The site on this target poses a mixed chemical problem: a small nonpolar patch, built from helix and loop residues, sits inside a rim of acidic and amide side chains, with the edge of a strand alongside. A binder has to cover the patch without leaving the polar rim unsatisfied. The target is a bacterial IrrE N-terminal-like domain-containing protein, and the binder is a nanobody. Every structure and every change in binding described here is computed, not measured. Residues are numbered sequentially along each chain.

Target sequence: MGYYEKGIALELAKKFQTTNPFEIAEHLKIHVFYKNLHPSIMGFYKNYEGNQYICINENLNAQEQIITCSHELGHCLMHKDVNTPFLRTNTFLSVDKFERQANLFAVELLVPDENWHAYATELITINAISKHTGIPEDLLLLKYKKLSRFLV

Starting nanobody sequence: QVQLVESGGGLVQTGGSLRLSCAASGRTDRIFTMGWFRQAPGKEREFVSSIISYRGSTFYANSVKGRFTISRDNAKNTVYLQMNSLKAEDTAVYYCAATVKYNKRFSDPSYIDYWGQGTQVTVSS

The two are predicted to dock like this:
């Protein structure tokens, strides 16, 4: 359902008065750093000696950095012992539960319900919302698909 | 690569207003933060203001809070600095700056990836 991931994203956004994942990581004392990584790797999360780290591939554009930081922040909050890298892919639809949860957290943080409802009121397609927000269509579909499950 | 071009500098009287523009070109999709620094004669380059491309969070040096406003036109890849209630101490060369990474130390010039050529602002009595 994604209520758990959404609840965490909304709580953090309210508590810190921001949806910027870098600012949230800073408030939570999560160490964010950049490295030159293989082009197929967006970033990774690591828990080491009681500290949480998010590594962002330094070659990413600005929107990719926001998405990657949001995804890895999800791991920091929900999956503290997971060390699976976030891979560049054509889809954010994952059979891996932990990766799916991190993607759900990311989209709920980046596209709050009020923004989503405004887009839907204008009868905008997923493609149009993606172009407007810079968020990939398949990431947006995680939120849309969650809402439509009650209608199928 | 990213290129930054400032405009809008000039001579203005104390209490007046001026609007600086910085147009970015090249690989502008990489720009994470843009902002302004200034350098008065004989002084070090100092932070003025910045804006993050994501959601437009803004930051200001204490010396300009309430008088200067930074804004961004995403369609034009252009950042503006509206400077009101100008004072003699605002006289400086103003430089546009950009980074391609999130950096909480944007106010430190050593973390800036790209600089513009600078535009002179002179505030006279």
């Amino acid at each position: 359902m994604g209520y758990y991931e959404k609840g965490i994203a909304l709580e953090l956004a309210k508590k810190f008065q921001t949806t910027n994942p870098f600012e949230i990581a800073e408030h939570l004392k999560i160490h964010v750093f950049y490295k030159n990584l293989h082009p197929s790797i967006m970033g990774f999360y690591k828990n080491y000696e009681g500290n949480q780290y998010i590594c962002i591939n330094e070659n990413l554009n600005a929107q990719e950095q926001i998405i990657t930081c949001s995804h890895e922040l999800g791991h920091c909050l929900m999956h503290k012992d997971v060390n699976t890298p976030f891979l560049r892919t054509n889809t954010f639809l994952s059979v891996d539960k932990f990766e799916r949860q991190a993607n759900l957290f990311a989209v709920e943080l980046l596209v709050p319900d009020e923004n989503w409802h405004a887009y839907a009121t204008e009868l905008i397609t997923i493609n149009a919302i993606s172009k407007h927000t810079g968020i990939p269509e398949d990431l947006l579909l995680l939120k849309y698909k969650k809402l439509s499950r009650f209608l199928v | 690569q990213v290129q930054l071009v400032e405009s809008g500098g000039g001579l203005v009287q104390t209490g007046g207003s001026l609007r600086l523009s910085c147009a970015a070109s090249g690989r502008t999709d990489r720009i994470f933060t843009m902002g302004w620094f200034r350098q008065a004669p004989g002084k070090e380059r100092e932070f003025v203001s910045s804006i993050i491309s994501y959601r437009g969070s803004t930051f200001y040096a204490n010396s300009v809070k309430g008088r200067f406003t930074i804004s961004r036109d995403n369609a034009k890849n252009t950042v503006y600095l509206q400077m009101n209630s100008l004072k003699a101490e605002d006289t400086a060369v103003y430089y546009c700056a950009a980074t391609v990474k999130y950096n909480k130390r944007f106010s430190d010039p050593s973390y800036i990836d790209y600089w513009g050529q600078g535009t002179q602002v002179t505030v006279s009595s």

On the target, F22, A62, I66 and L110 supply most of the nonpolar surface. E23, E26, E58, N61 and Q65 bring charge and polarity, T19 and N20 lie in a loop, and V32, F33 and Y34 form the strand. The starting nanobody meets them with three loops. In CDR1, D29 lies against the target's N61 and F32 covers F22, A62, Q65 and I66. In CDR2, Y54 and R55 reach T19 and the L110 region. In CDR3, V100, K101, Y102 and K104 run past Q65, Y34, F22 and the acidic residues. This is the first template.

The first variant is Y102N, in CDR3. Y102 rests on the target's F22, its side chain hydrogen-bonds to E26, and its backbone hydrogen-bonds to Y34. Computed binding goes down sharply, and the template stands. N102 still touches F22 and keeps the backbone bond to Y34, but the bond to E26 is gone. A likely reason is that asparagine, small and polar, offers F22 much less nonpolar surface than an aromatic ring.

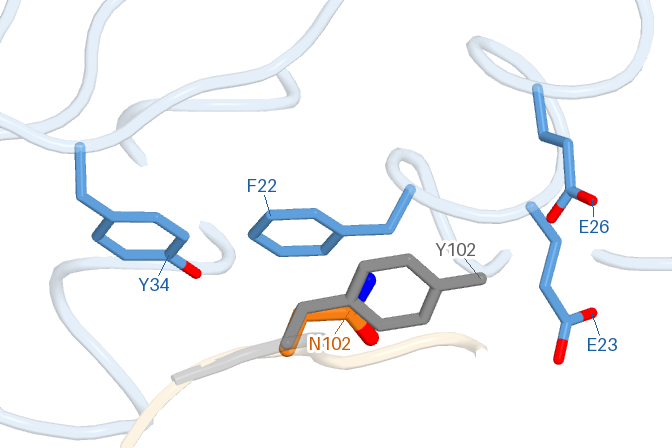
Y102N, with the old side chain in gray, the new one in orange and the target's F22, E23, E26 and Y34 in blue. Only one of the repeated predictions is pictured each time, with dashes for its possible hydrogen bonds; the text follows the consensus of the predictions, so the two can differ.

The next variant joins two swaps, F32M/R55K. F32, in CDR1, covers the target's F22, A62, Q65 and I66; R55, in CDR2, hydrogen-bonds to T19 and to the backbone of L110. The variant ranks higher, and both swaps are carried forward. M32 still meets F22, A62 and Q65 but not I66, while K55 keeps only the bond to T19. The contacts thin out, so they do not explain the gain, and nothing here shows which swap earns it.

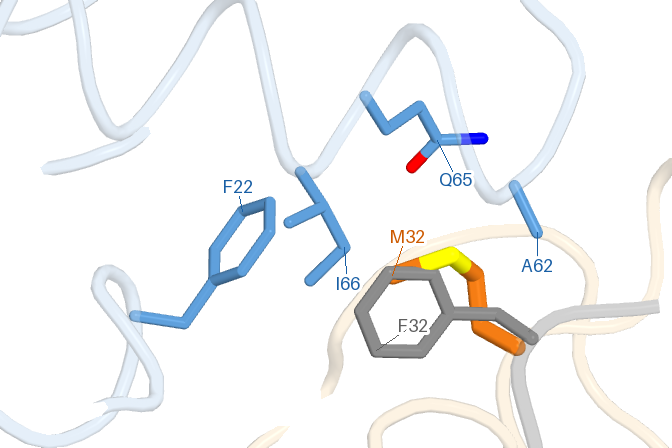
F32M, shown beside the target's F22, A62, Q65 and I66.

K104R changes a CDR3 lysine that lies against the target's E26. The modelled interface holds level, and the template is kept. R104 stays against E26 and adds a salt bridge to it. Both side chains are positively charged, so the swap probably changes little in how this spot meets an acidic residue.

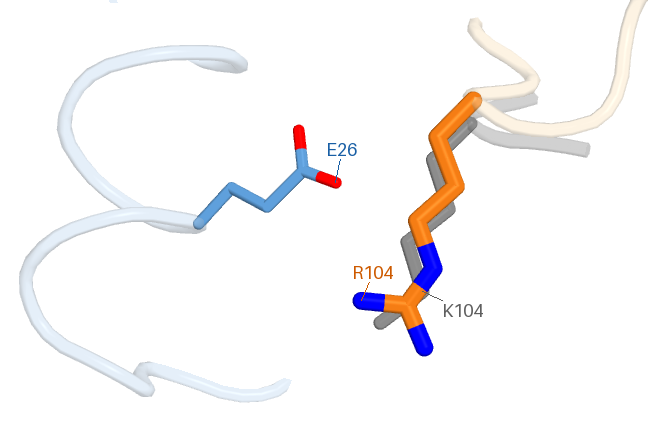
K104R, shown beside the target's E26.

S57N is in CDR2, where S57 has no steady contact with the target. Predicted affinity is essentially unchanged, and the swap is not carried forward. N57 only grazes the target's E23, which fits a position at the margin of the interface.

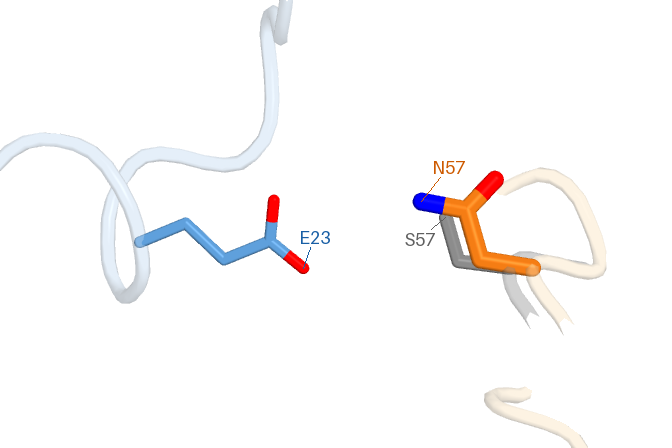
S57N, shown beside the target's E23.

M32T returns to CDR1, where M32 now covers the target's F22, A62 and Q65. This variant ranks higher, so T32 joins K55 in the template. T32 itself touches only A62, but Y102 now also covers A62 and Q65, and its backbone gains a hydrogen bond to Q65. There are losses too: R30's bond to the backbone of E58, K101's salt bridge with E58, and K104's contact with E26. The smaller threonine may leave Y102 more room over the patch, which would suggest that this coverage is worth more than the lost polar contacts.

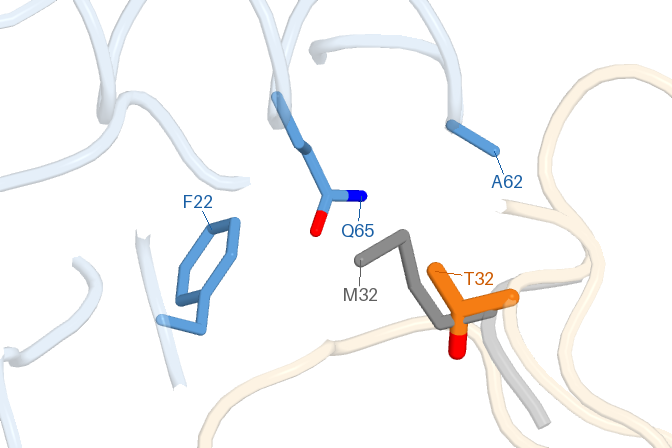
M32T, shown beside the target's F22, A62 and Q65.

R30L/Y102F changes CDR1 and CDR3 together. In the current template R30 lightly touches the target's E58, N61, A62 and Q65. Y102 covers F22, A62, Q65 and I66, and its backbone bonds to Y34 and Q65. Computed binding goes down by a large margin, and the template stays. The model does not settle on a reliable binding arrangement, so there are no new contacts to read. Leucine removes a positive charge near E58 and phenylalanine removes a hydroxyl; the result cannot say which matters.

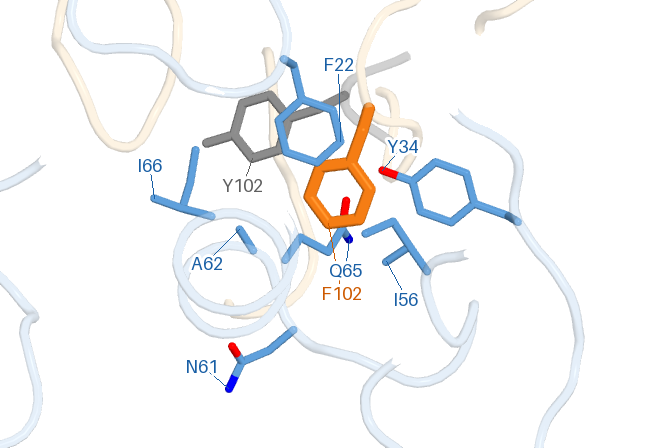
Y102F, placed in the template's pose beside the target's F22, Y34, I56, N61, A62, Q65 and I66.

Y102T tests the same CDR3 position alone, replacing the tyrosine that spans the target's F22, A62, Q65 and I66. The swap is expected to reduce affinity greatly, and it is dropped. Again the prediction gives no trustworthy placement. Threonine keeps a hydroxyl but has no ring, so the likely loss is the broad aromatic surface.

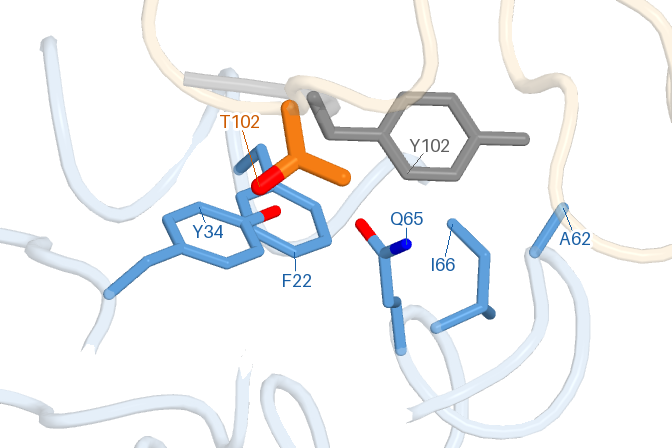
Y102T, placed in the template's pose beside the target's F22, Y34, A62, Q65 and I66.

D29P/R30S alters two neighbors in CDR1. D29 sits against the target's N61 and shares a backbone-to-backbone hydrogen bond with A62, while R30 makes only light contacts with E58, N61, A62 and Q65. The variant ranks far lower, and neither swap is kept. No dependable pose comes out of the model. Proline restricts the backbone and may disturb the link to A62, but R30S changes at the same time, so the blame stays shared.

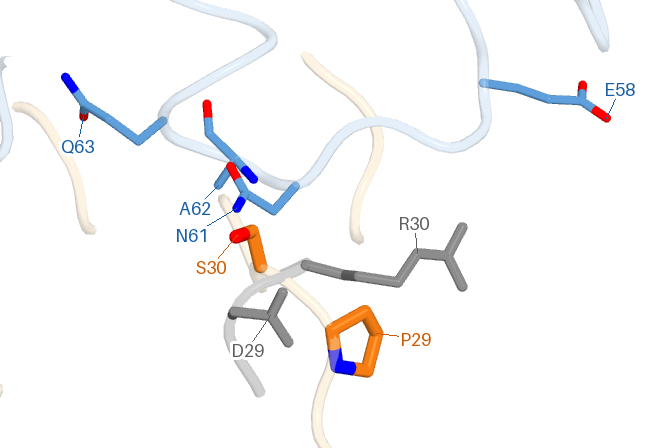
D29P and R30S, placed in the template's pose beside the target's E58, N61, A62 and Q63.

Y54R is in CDR2. Y54 touches the target's T19, N20, I66 and L110, and its side chain hydrogen-bonds to T19 and to the T19 backbone. The modelled interface deteriorates badly, and Y54 remains. The variant has no well-defined pose to inspect. Arginine puts a charged, flexible chain where a ring had covered nonpolar I66 and L110, a plausible cause of the drop.

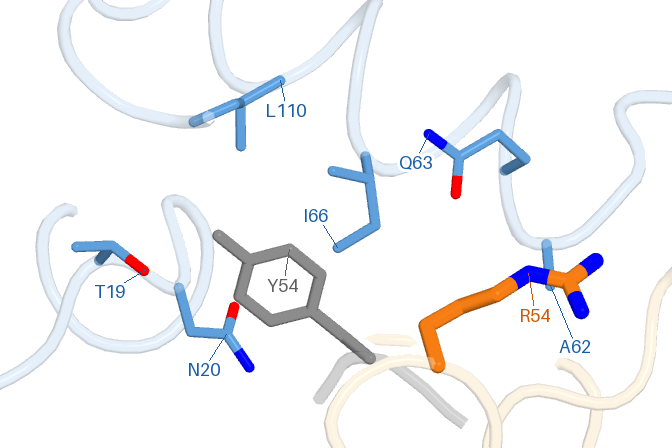
Y54R, placed in the template's pose beside the target's T19, N20, A62, Q63, I66 and L110.

D29S/Y54L pairs a CDR1 swap with a CDR2 swap. D29 contributes its contact with the target's N61 and the backbone bond to A62; Y54 contributes its reach across T19, N20, I66 and L110. Computed binding falls steeply, and the template is unchanged. S29 keeps the backbone bond but loses N61, and L54 touches only I66. The pose also shifts, costing Y102 its backbone bond to Q65 and N103 its contact with V32. Leucine is nonpolar but smaller than tyrosine and has no ring, which may leave the patch poorly covered, though D29S could contribute.

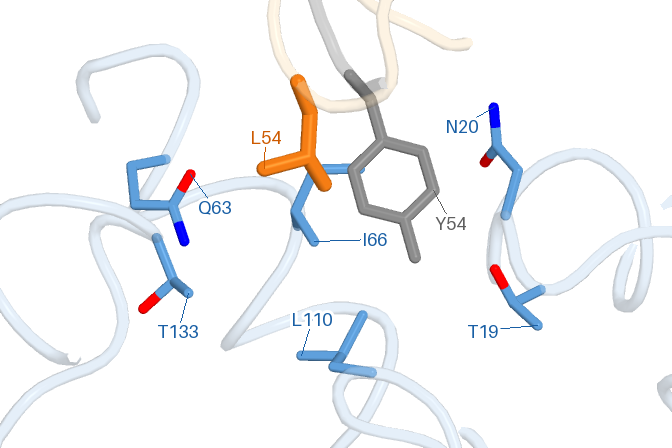
Y54L, shown beside the target's T19, N20, Q63, I66, L110 and T133.

Y102E puts an acid in place of the CDR3 tyrosine that lies over the target's F22, A62, Q65 and I66. The variant ranks much lower, and Y102 stays. The model offers no pose it can support. A negative charge is probably a poor match for nonpolar F22 and I66, especially with the acidic E23 and E26 nearby.

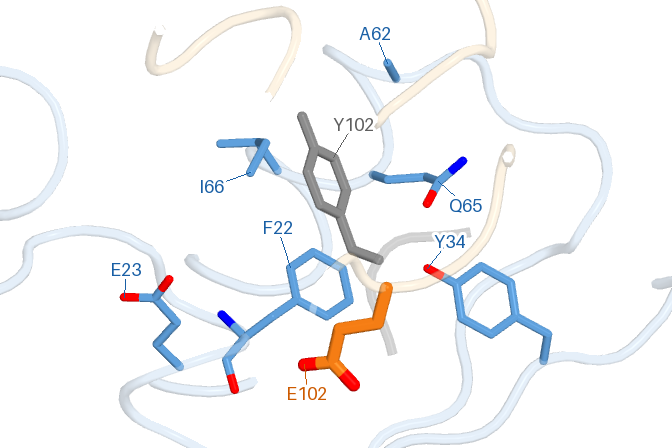
Y102E, placed in the template's pose beside the target's F22, E23, Y34, A62, Q65 and I66.

I31V trims a CDR1 side chain that has only a slight contact with the target's A62. Computed binding stays flat, and the template keeps I31. V31 makes the same slight contact, as might be expected when one nonpolar side chain replaces a similar one at the edge.

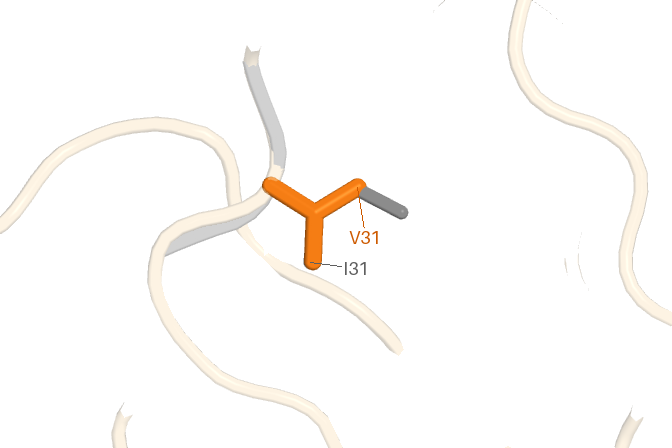
I31V, with no target residue close enough to be drawn.

D29S/T32S makes two swaps in CDR1. D29 holds its contact with the target's N61 and its backbone bond to A62, and T32 rests on A62. The variant is expected to reduce affinity strongly, and it is not adopted. S29 keeps the backbone bond but not N61, S32 has only a faint contact with A62, and R30 regains a bond to the backbone of E58. The lost contacts may contribute, but they look modest beside so large a drop, and the two swaps cannot be separated.

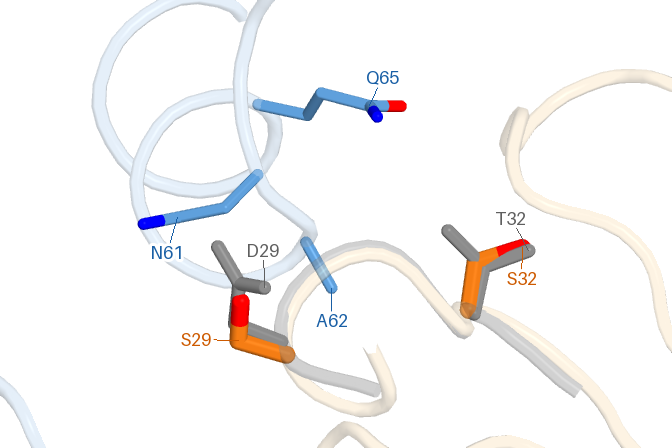
D29S and T32S, shown beside the target's N61, A62 and Q65.

Y54F removes only the hydroxyl from the CDR2 tyrosine, whose side chain bonds to the target's T19 and touches T19, N20, I66 and L110. The modelled interface neither improves nor deteriorates, and the template keeps Y54. F54 loses both hydrogen bonds to T19 but touches the same four residues. The ring therefore seems to matter more here than the hydroxyl.

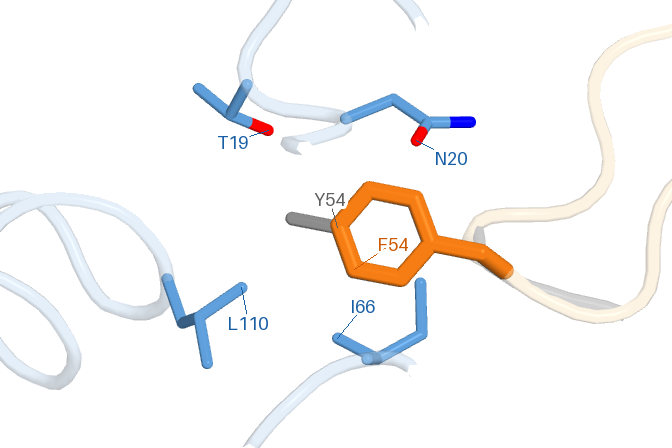
Y54F, shown beside the target's T19, N20, I66 and L110.

T32E/Y54I combines CDR1 and CDR2 again. T32 rests on the target's A62, and Y54 covers T19, N20, I66 and L110 while bonding to T19. Computed binding goes down heavily, and both swaps are left out. No reliable pose emerges. Isoleucine lacks the ring, and glutamate brings a charge next to A62; either could hurt, and the pair does not tell them apart.

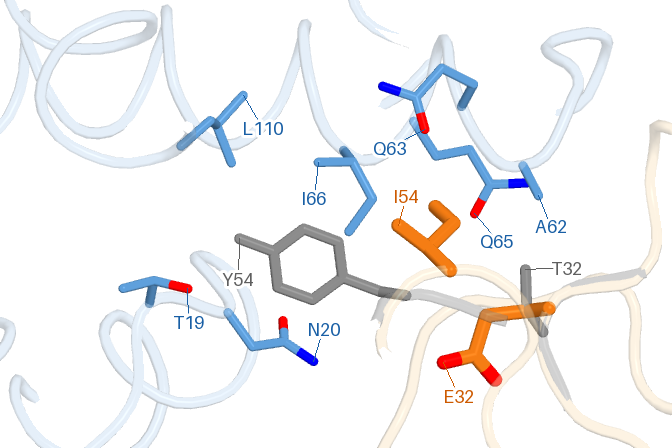
T32E and Y54I, placed in the template's pose beside the target's T19, N20, A62, Q63, Q65, I66 and L110.

T32L/Y102F enlarges the CDR1 side chain on the target's A62 and removes the hydroxyl from the CDR3 tyrosine over F22, A62, Q65 and I66. The variant ranks far lower, and the template remains. L32 still touches A62, but F102 is left with F22 and its backbone bond to Y34. K101 gains a salt bridge with E58 and K104 one with E26, while Y54 loses its contact with T19 and N103 loses V32. Leucine's bulk may crowd residue 102 off the patch, but the missing hydroxyl could also play a part.

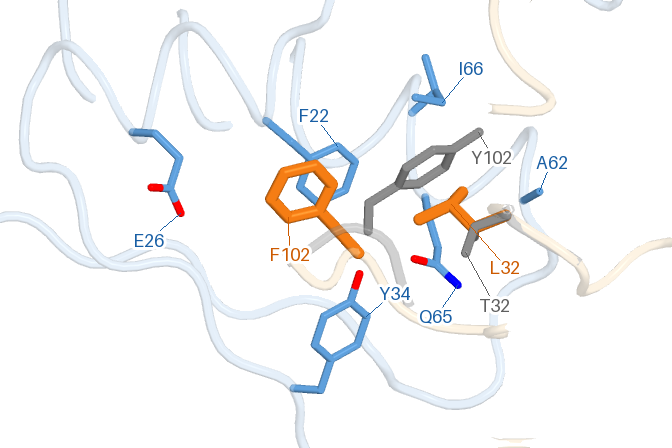
T32L and Y102F, shown beside the target's F22, E26, Y34, A62, Q65 and I66.

The best design overall is therefore the template carrying T32 and K55, that is, the starting nanobody with F32T/R55K. It ranks higher than the start, and its predicted interface is well defined.

Best design sequence: QVQLVESGGGLVQTGGSLRLSCAASGRTDRITTMGWFRQAPGKEREFVSSIISYKGSTFYANSVKGRFTISRDNAKNTVYLQMNSLKAEDTAVYYCAATVKYNKRFSDPSYIDYWGQGTQVTVSS

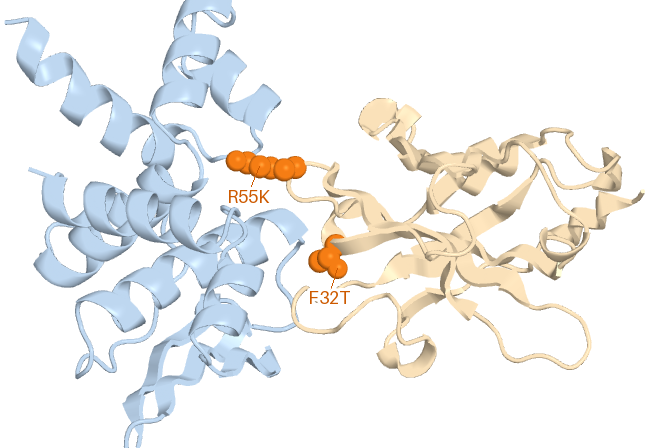
The whole complex of the best design, with the target in pale blue, the binder in pale orange and the side chains that differ from the start as orange spheres.

What the predictions favor at this site is broad aromatic cover held by small, well-placed neighbors. Binder position 102 carries the most weight: tyrosine spans the target's F22, A62, Q65 and I66, and asparagine, threonine and glutamate each fail there alone in the model. Phenylalanine appears only alongside other swaps, so the value of the hydroxyl remains open. Position 54 also wants a ring against T19, N20, I66 and L110. Phenylalanine serves as well as tyrosine, arginine does not, and leucine and isoleucine fare badly in company with other swaps.

Position 32 favors a modest side chain on A62. Threonine ranks above methionine, while serine, leucine and glutamate appear only in poor pairs. D29 is best left alone, since every variant that changes it drops sharply, though always with a second swap. K55 is a sound choice that keeps a bond to T19, but its own benefit is unproven because it arrived with F32M. Positions 31, 57 and 104 tolerate the conservative swaps tried and offer little leverage.

The main things to avoid are charge or lost aromatic surface over the nonpolar patch, and trading that cover for extra salt bridges at the rim. The added bridge to E26 from R104 brings no predicted gain, and the bridges gained with T32L/Y102F accompany a steep predicted loss.